One arginine on a loop of this target is gripped from both sides: in the starting model, the heavy and light chains of an antibody Fv both reach for it. The target is a MoaD/ThiS family protein from Nocardia, and proteins of this family are typically small sulfur carriers ending in two glycines.

Target: MHTVILPAALRVHADGIPKVQCPGSTLDDVISHLTRQYPGIGSRIISADNTIRRFVNIYVDDEDVRSLNGMSTPLQEGATIIILSAVAGG

Starting binder: VH: QVQLQQSGSEMARPGASVKLPCKASGDDLDDSFFHWVKQRHGHGPEWIGNIYYSDDTTNYAEKFKNKVTLTVDRSSRTVYMHLSRLTSEDSAVYYCTRVSLFDDDDYWGQGTSLTVSS VL: DILMTQTPLSLPVSLGDQASISCRSSQNLQDSNGNNLLEWYLQRPGQSPKLLIYKASIRLSGVPDRFSGSGSGTDFTLKISRVEAEDLGIYYCFQGLQYPYTFGGGTKLEIK

Co-folded model of the target and the binder:
């Protein structure tokens, strides 16, 4: 099980909660589970071609997944996944 | 999909004010910044400022702070740019563009051509 | 304000040529996460600008793979591997790192 921390802007689509527990071996697995649980979340973080959205950053245990394996990034048990919106002013 | 409808042409006299609409149709706008861009004939685009659709938070380039005011009318899904104390230097095409926090694409209006002449 | 300088001002090509457009910023465009907040737009005559590339190198969905962006920090390049007629127009680089957001002066891609 992994902890997914949501940015404030996405919490309205997750019933206002800031954290969600999700299983999975890779980031892709976790995002798929998160999307099934909260359908409005997946489309806001991942495009139709399975790339991370323009203004979204995802960190696994404090490392940007774009510097790792992207959506295929493997997860250690109990990983912390932080989803942030990169837009502070637009 | 979002579509942005702007007026095609606007005319005004020096010293007057004008209010340029940008009407949005389509998807949910809650996560949207609306930016305004000035483009004088034969010149590159120039960023004027933006407004966050949900809470009316505005940002302006310094040179436009005393010229421009941005507002949102949520009931009509329209963003307005108010230009005051018009001069011939305000004659340009003005684009509105919508950027969502959670969408990769920008949606651009076709622009409003403003002519300021006596 | 961040100054964005494009070269060349005009780039005459034959269809099928490779084209290369340079953009230099007066300040580093990397955000605190290391992302280069540099975008490329194409403006065809009589049209609004269209976004092609963001974060220096990421193509928007629907943009042909003959377009590629590269560079980091202050020096950026847009390449078109085989120019087609639909690629003609004025290209602008853009920084979205800090207010006021600024565009480059443009590079006109045209038939020689």

The arginine is Arg54 of the target. Numbers run sequentially along each chain, and VH and VL mark the antibody's residues. Structures and binding effects alike are computed, not measured, and may be mistaken.

At the start, VH Asp104 and Asp106, both in CDR-H3, and VL Glu39, in CDR-L1, form salt bridges around the target's Arg53 and Arg54, while VL Tyr54 packs against Arg54. Beside this charged patch is a greasier one, where VH Phe33, Val99, Leu101 and Phe102 meet the target's Ala9, Leu10, Val56, Phe55 and Val87. Each design below is made from the best one so far, called the reference.

Problem: Two VL mutations come together, Asn35Asp in CDR-L1 and Tyr54Phe in the framework. Asn35 only grazes the target's Asn57; Tyr54 lies against Arg54. Relative to the reference, would the pair be expected to raise or lower binding?

Solution: Neither; binding is predicted to stay about level, and the reference stands. The model does not place the new side chains reliably. Phenylalanine keeps the aromatic ring and loses only the hydroxyl, which may be why little changes, though two opposing effects could also cancel.

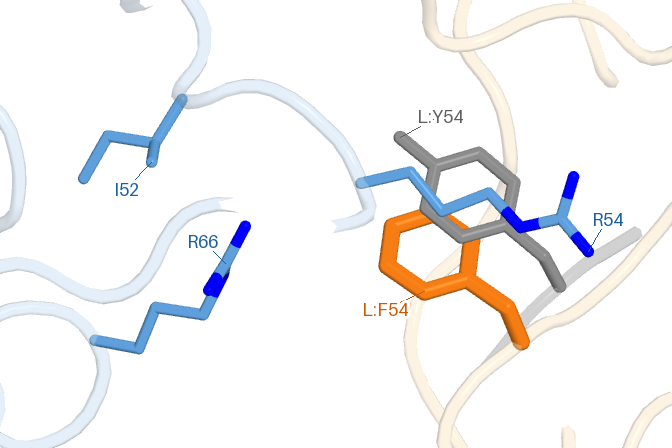
VL Tyr54Phe beside target residues Ile52, Arg54 and Arg66, with the old side chain gray, the new one orange and the target blue. Each close-up shows one of several predicted models, with close polar atoms joined by dashes; a bond that most other predictions lack is treated as absent in the text.

Problem: VL Glu39, in CDR-L1, holds the target's Arg54 through a salt bridge. After the mutation Glu39Gln, does the binder bind more or less avidly?

Solution: Apparently neither; the modelled binding looks unchanged, and the reference is kept. Gln39 trades the salt bridge for a hydrogen bond to the same arginine. That remaining polar contact probably suffices while other acids still surround Arg54.

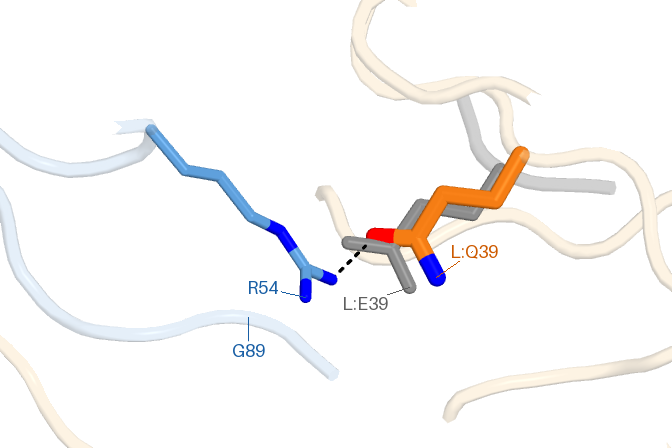
VL Glu39Gln, shown with target residues Arg54 and Gly89.

Problem: Three mutations arrive at once: VH Phe33Val in CDR-H1, VH Phe102Met in CDR-H3 and VL Tyr54His. Phe33 packs on the target's Val87, Phe102 covers Ala9, Leu10, Arg44 and Val56, and Tyr54 lies on Arg54. Predict the effect on complex formation.

Solution: Complex formation is predicted to be disfavoured, and the reference stays. None of the three new side chains has a contact the model can vouch for. The design gives up two phenyl rings and a tyrosine, so lost aromatic surface is a plausible cause, but the blame cannot be divided among the three.

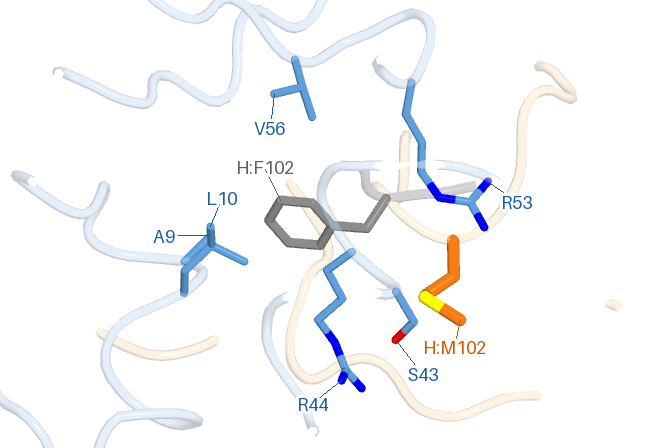
VH Phe102Met, with target residues Ala9, Leu10, Ser43, Arg44, Arg53 and Val56.

Problem: VL Gly96, in CDR-L3, has no lasting contact with the target. Would the mutation Gly96Leu be expected to raise or lower binding relative to the reference?

Solution: Raise it, most likely, and this design becomes the reference. Leu96 now packs on the target's Phe55. Elsewhere, VL Leu51 comes to rest on Arg54 and VL Lys55 hydrogen-bonds to Asn57. Glycine has no side chain to offer, so the likely gain is greasy surface set against an aromatic ring.

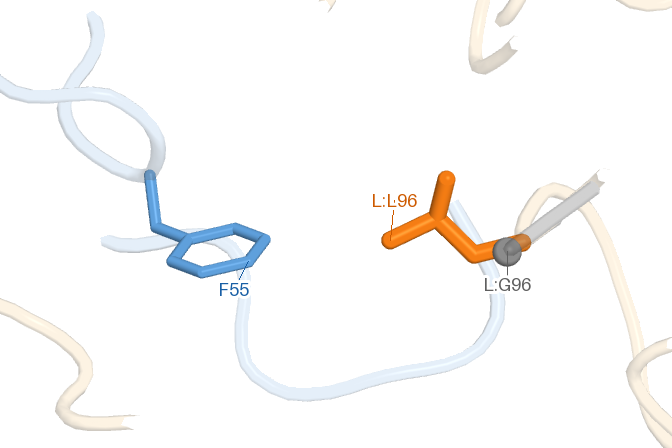
VL Gly96Leu facing target residue Phe55.

Problem: VH Val99, in CDR-H3, also packs on the target's Phe55. After the mutation Val99Trp, does the binder bind more or less avidly?

Solution: Neither, as far as the prediction can tell, so the reference remains. Trp99 touches both Phe55 and Val87, but VL Leu96 loses its own hold on Phe55. The bulkier ring may simply win in one place what it costs in another.

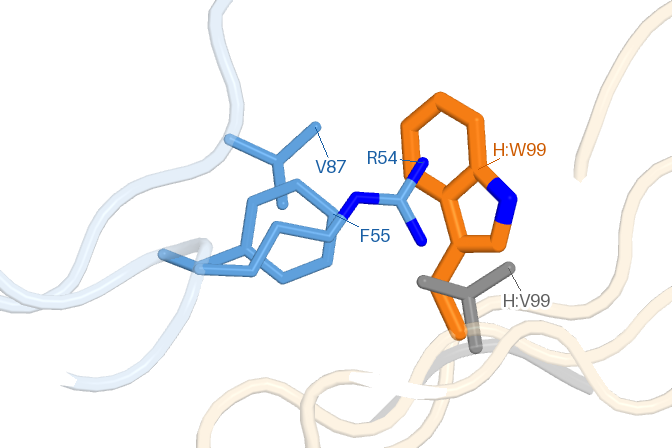
VH Val99Trp, with target residues Arg54, Phe55 and Val87.

Problem: VH Asp106, near the end of CDR-H3, forms a salt bridge with the target's Arg54. Predict the outcome of Asp106Tyr on complex formation.

Solution: Complex formation is predicted to be strongly disfavoured; the reference is unchanged. The model finds no dependable place for Tyr106. Tyrosine carries no negative charge to pair with the arginine, which probably explains much of the drop.

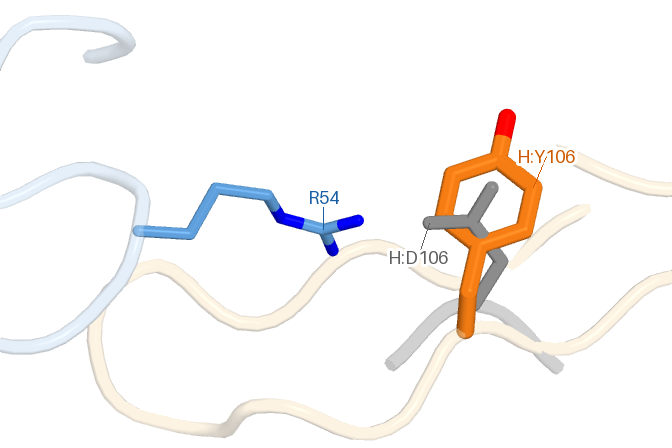
VH Asp106Tyr near target residue Arg54.

Problem: VL Tyr54 appears again, still packed on the target's Arg54, this time with a single mutation, Tyr54Asn. Would binding be expected to rise or fall against the reference?

Solution: Fall, and by a large margin, according to the prediction, so the reference holds. Asn54 has no contact that can be read with confidence. Asparagine is polar but small and has no ring, so it probably cannot replace the broad surface tyrosine lays on Arg54.

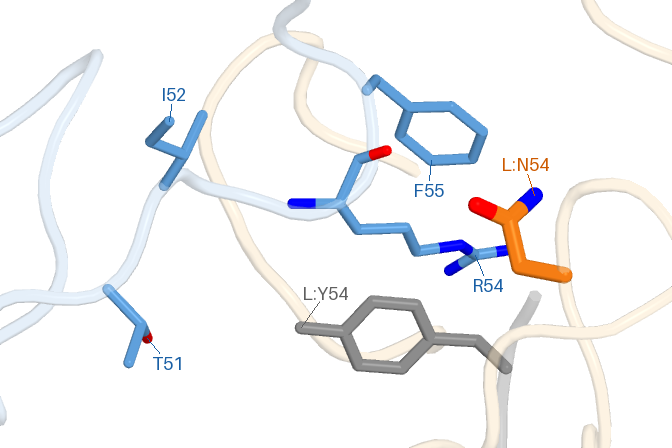
VL Tyr54Asn, with target residues Thr51, Ile52, Arg54 and Phe55.

Problem: The next design combines VH Asp28Ser in CDR-H1, VH Asp104Thr in CDR-H3 and VL Tyr54Ser. Asp28 just brushes the target's Arg44. Asp104 packs on Arg53 and Arg54, forms a salt bridge with Arg53, and hydrogen-bonds with Arg54 through both its backbone and its side chain. Tyr54 packs on Arg54. Is the binder now more or less avid?

Solution: Far less avid, it is predicted, and the reference stays. No new contact is modelled with confidence at any of the three positions. Two negative charges vanish from an arginine-rich surface along with an aromatic ring; the shares cannot be separated.

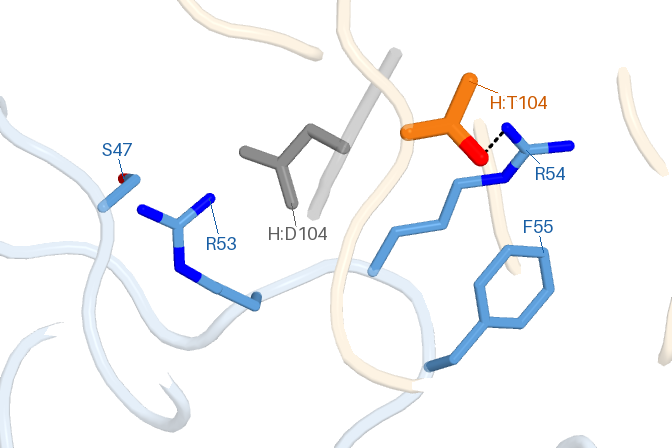
VH Asp104Thr, with target residues Ser47, Arg53, Arg54 and Phe55.

Problem: VL Leu96 now packs on the target's Phe55. Predict the effect of Leu96Tyr on complex formation.

Solution: It is expected to be disfavoured, and leucine stays in the reference. Tyr96 has no clearly resolved contact. Since leucine did better than glycine here, some side chain helps, but tyrosine is probably too large or too polar for the spot.

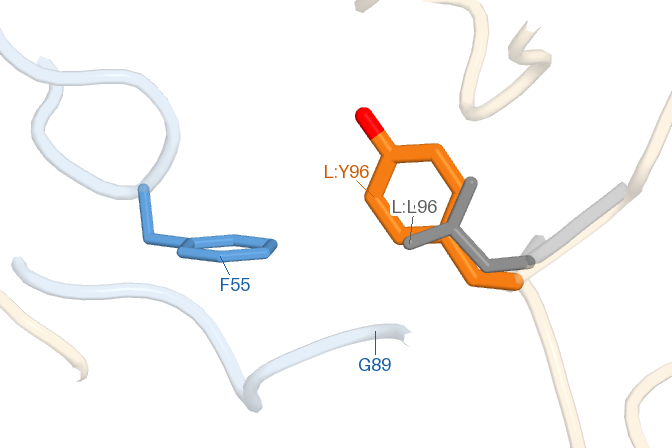
VL Leu96Tyr, with target residues Phe55 and Gly89.

Problem: VH Asp106Ala is paired with VL Tyr54Asp. In the reference, Asp106 forms a salt bridge with the target's Arg54 and Tyr54 packs on that same residue. Would the pair be expected to raise or lower binding?

Solution: Lower it, and heavily, by the prediction; the reference is kept. Neither replacement settles into a trustworthy contact. The pair moves an acid from one chain to the other, and the new charge evidently does not make up for losing the old acid and the ring together.

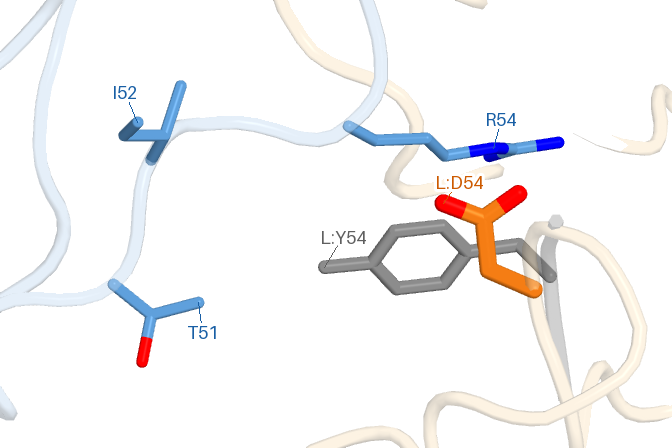
VL Tyr54Asp laid onto the earlier design's pose, with target residues Thr51, Ile52 and Arg54.

Problem: Two CDR-L3 mutations in VL come next, Leu97Val and Tyr101Met. Leu97 makes no lasting contact, and Tyr101 skims the target's Ala88 and Gly89. After both, does the binder bind more or less avidly?

Solution: More avidly, it is predicted, and both mutations enter the reference. Val97 and the neighbouring Leu96 now pair backbone to backbone with Gly89, Met101 lightly touches Val87 and Ala88, and VH Leu101 reaches Ser85 and Ala86. The added hydrogen bonds to the target's tail may account for the gain, but the two mutations are not separated.

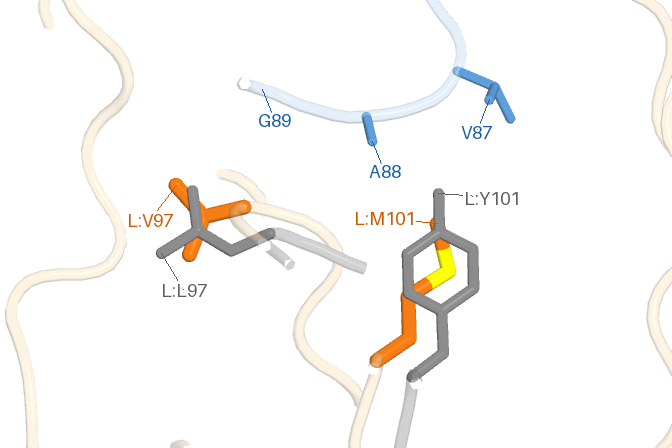
VL Leu97Val and Tyr101Met, with target residues Val87, Ala88 and Gly89.

Problem: VH Phe102, in CDR-H3, packs on the target's Ala9, Leu10, Arg44, Val56 and Ser85. Predict what Phe102Trp does to complex formation.

Solution: Complex formation is predicted to be favoured, and Trp102 joins the reference. It keeps every one of those contacts and adds a hydrogen bond from its backbone to Arg53. A larger aromatic side chain probably covers this greasy patch more fully.

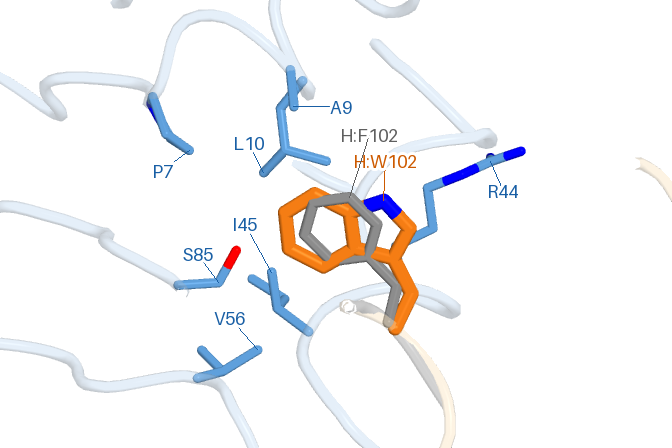
VH Phe102Trp, with target residues Pro7, Ala9, Leu10, Arg44, Ile45, Val56 and Ser85.

Problem: The same position changes again, by Trp102Pro. Trp102 packs on the target's Ala9, Leu10, Arg44, Val56 and Ser85, and its backbone bonds to Arg53. Is binding expected to rise or fall?

Solution: Fall, very far, by the prediction, so tryptophan stays in the reference. Pro102 has no contact the model is sure of. Proline is small and not aromatic, and likely leaves much of the patch uncovered.

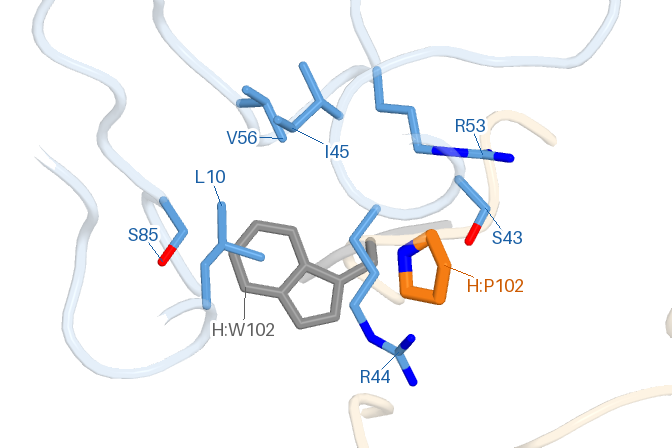
VH Trp102Pro, with target residues Leu10, Ser43, Arg44, Ile45, Arg53, Val56 and Ser85.

Problem: VH Phe33, in CDR-H1, packs on the target's Val87. After Phe33Tyr, is the binder more or less avid?

Solution: Apparently neither; predicted binding holds steady, and so does the reference. Tyr33 still packs on Val87. The ring, common to both residues, is probably what matters.

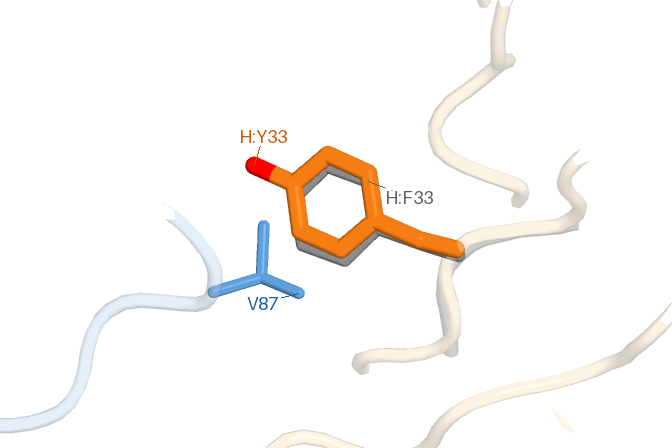
VH Phe33Tyr beside target residue Val87.

Problem: VH Val99Gln joins VL Asn33Asp and VL Tyr54Asp. Val99 packs on the target's Phe55, Asn33 packs on and hydrogen-bonds to Tyr59, and Tyr54 lies on Arg54. Predict the effect on complex formation.

Solution: Strongly disfavoured, the prediction says, and the reference stays. All three new side chains lack a reliable pose. Losing the tyrosine ring is a likely contributor, but the other two mutations cannot be cleared or blamed.

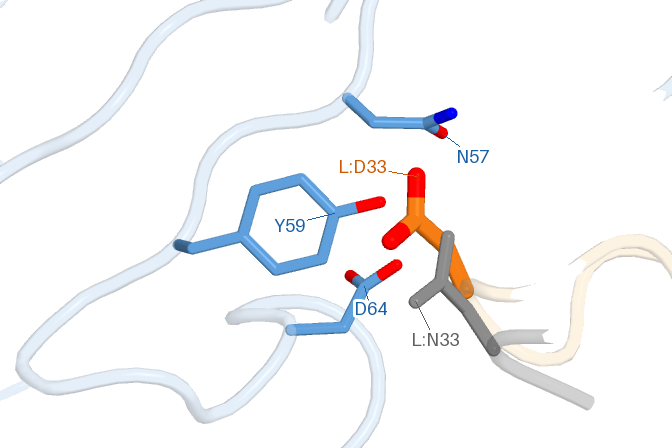
VL Asn33Asp laid onto the earlier design's pose, with target residues Asn57, Tyr59 and Asp64.

Problem: VH Ser54, in CDR-H2, has no lasting contact with the target. Would Ser54Gly be expected to raise or lower binding?

Solution: Neither; it is predicted to leave binding about where it was, and the reference keeps serine. Gly54 touches nothing either. VH Asp28 does pick up a salt bridge with the target's Arg44, yet no clear gain comes with it.

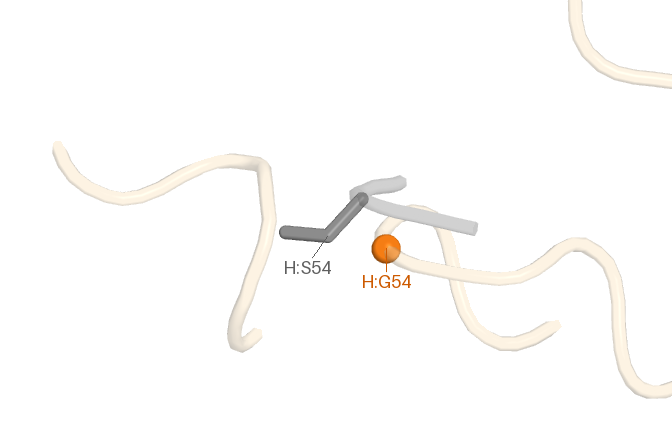
VH Ser54Gly, with no target residue close enough to be drawn.

Problem: Three VH mutations are made together: Phe33Tyr in CDR-H1, Tyr52Phe in CDR-H2 and Ser100Asn in CDR-H3. Phe33 packs on the target's Val87, Tyr52 has no lasting contact, and Ser100 grazes Phe55. Does the binder become more or less avid?

Solution: More avid, it is predicted, and all three enter the reference. The mutated positions keep much the same contacts. The changes lie nearby: Asp28 pairs with Arg44, Asp103 with Arg53, and Trp102 reaches Pro7 while losing its backbone bond to Arg53. Extra charge pairing may help, but which mutation brings it about is unclear.

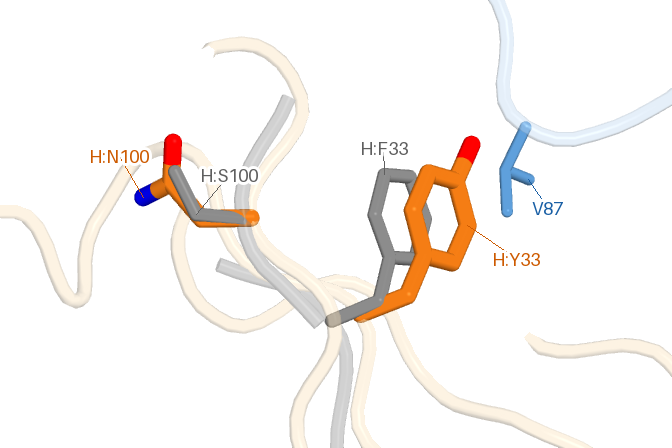
VH Phe33Tyr and Ser100Asn, with target residue Val87.

Problem: VH Ser54Gly returns, now with VL Met101Tyr. Ser54 has no lasting contact, and Met101 brushes the target's Val87 and Ala88. Predict the outcome for complex formation.

Solution: Complex formation is predicted to be disfavoured, so the reference stands. Tyr101 grazes Ala88 and Gly89, but the backbone bonds from VL Leu96 and Val97 to Gly89 disappear, as does VL Tyr41's hydrogen bond to Arg54. Ser54Gly alone changed little in an earlier reference, so suspicion falls on Met101Tyr, without proof.

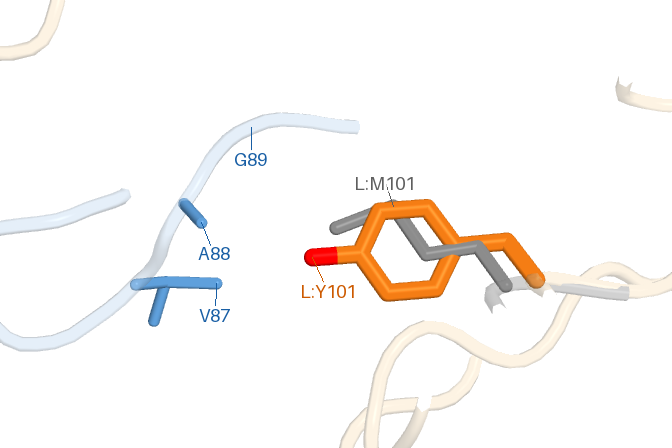
VL Met101Tyr, with target residues Val87, Ala88 and Gly89.

The best design is therefore the last reference, predicted to bind far better than the start. It carries VH Phe33Tyr, Tyr52Phe, Ser100Asn and Phe102Trp, and VL Gly96Leu, Leu97Val and Tyr101Met.

Final binder: VH: QVQLQQSGSEMARPGASVKLPCKASGDDLDDSYFHWVKQRHGHGPEWIGNIFYSDDTTNYAEKFKNKVTLTVDRSSRTVYMHLSRLTSEDSAVYYCTRVNLWDDDDYWGQGTSLTVSS VL: DILMTQTPLSLPVSLGDQASISCRSSQNLQDSNGNNLLEWYLQRPGQSPKLLIYKASIRLSGVPDRFSGSGSGTDFTLKISRVEAEDLGIYYCFQLVQYPMTFGGGTKLEIK

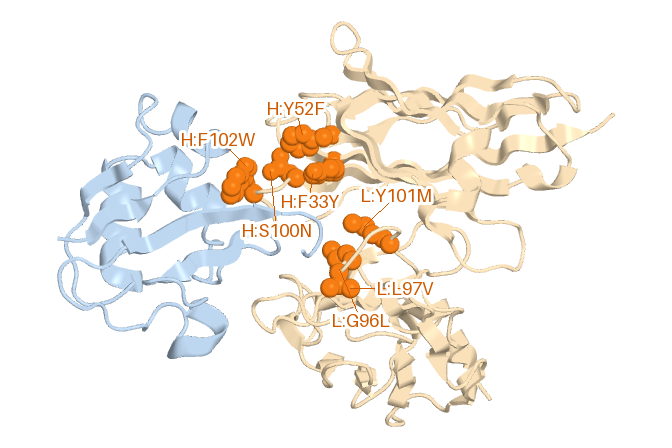
The whole final complex, target pale blue and binder pale orange, with side chains that differ from the start as orange spheres.

What does this target want from a binder? Around Arg53 and Arg54, the predictions favor negative charge from VH CDR-H3. Asp106 looks hard to replace; Asp104 probably matters too, though it was changed only in company. VL Glu39 is more forgiving, since glutamine serves about as well. VL position 54 wants an aromatic ring over Arg54: phenylalanine appears tolerated, asparagine is costly alone, and serine, aspartate and histidine appear only in combinations that lose.

On the greasy patch, VH 102 favors a large aromatic, tryptophan over phenylalanine, and proline should be avoided. VH 33 accepts phenylalanine or tyrosine against Val87. At VH 99, valine and tryptophan look equivalent, while glutamine is untested alone. VL 96 favors leucine over both glycine and tyrosine, and the valine and methionine at VL 97 and 101 go with backbone pairing to Gly89, though their separate shares remain unknown.

In short, the predictions favor keeping acids and a ring around Arg54, filling the greasy patch with well-sized side chains, and protecting the pairing with the tail.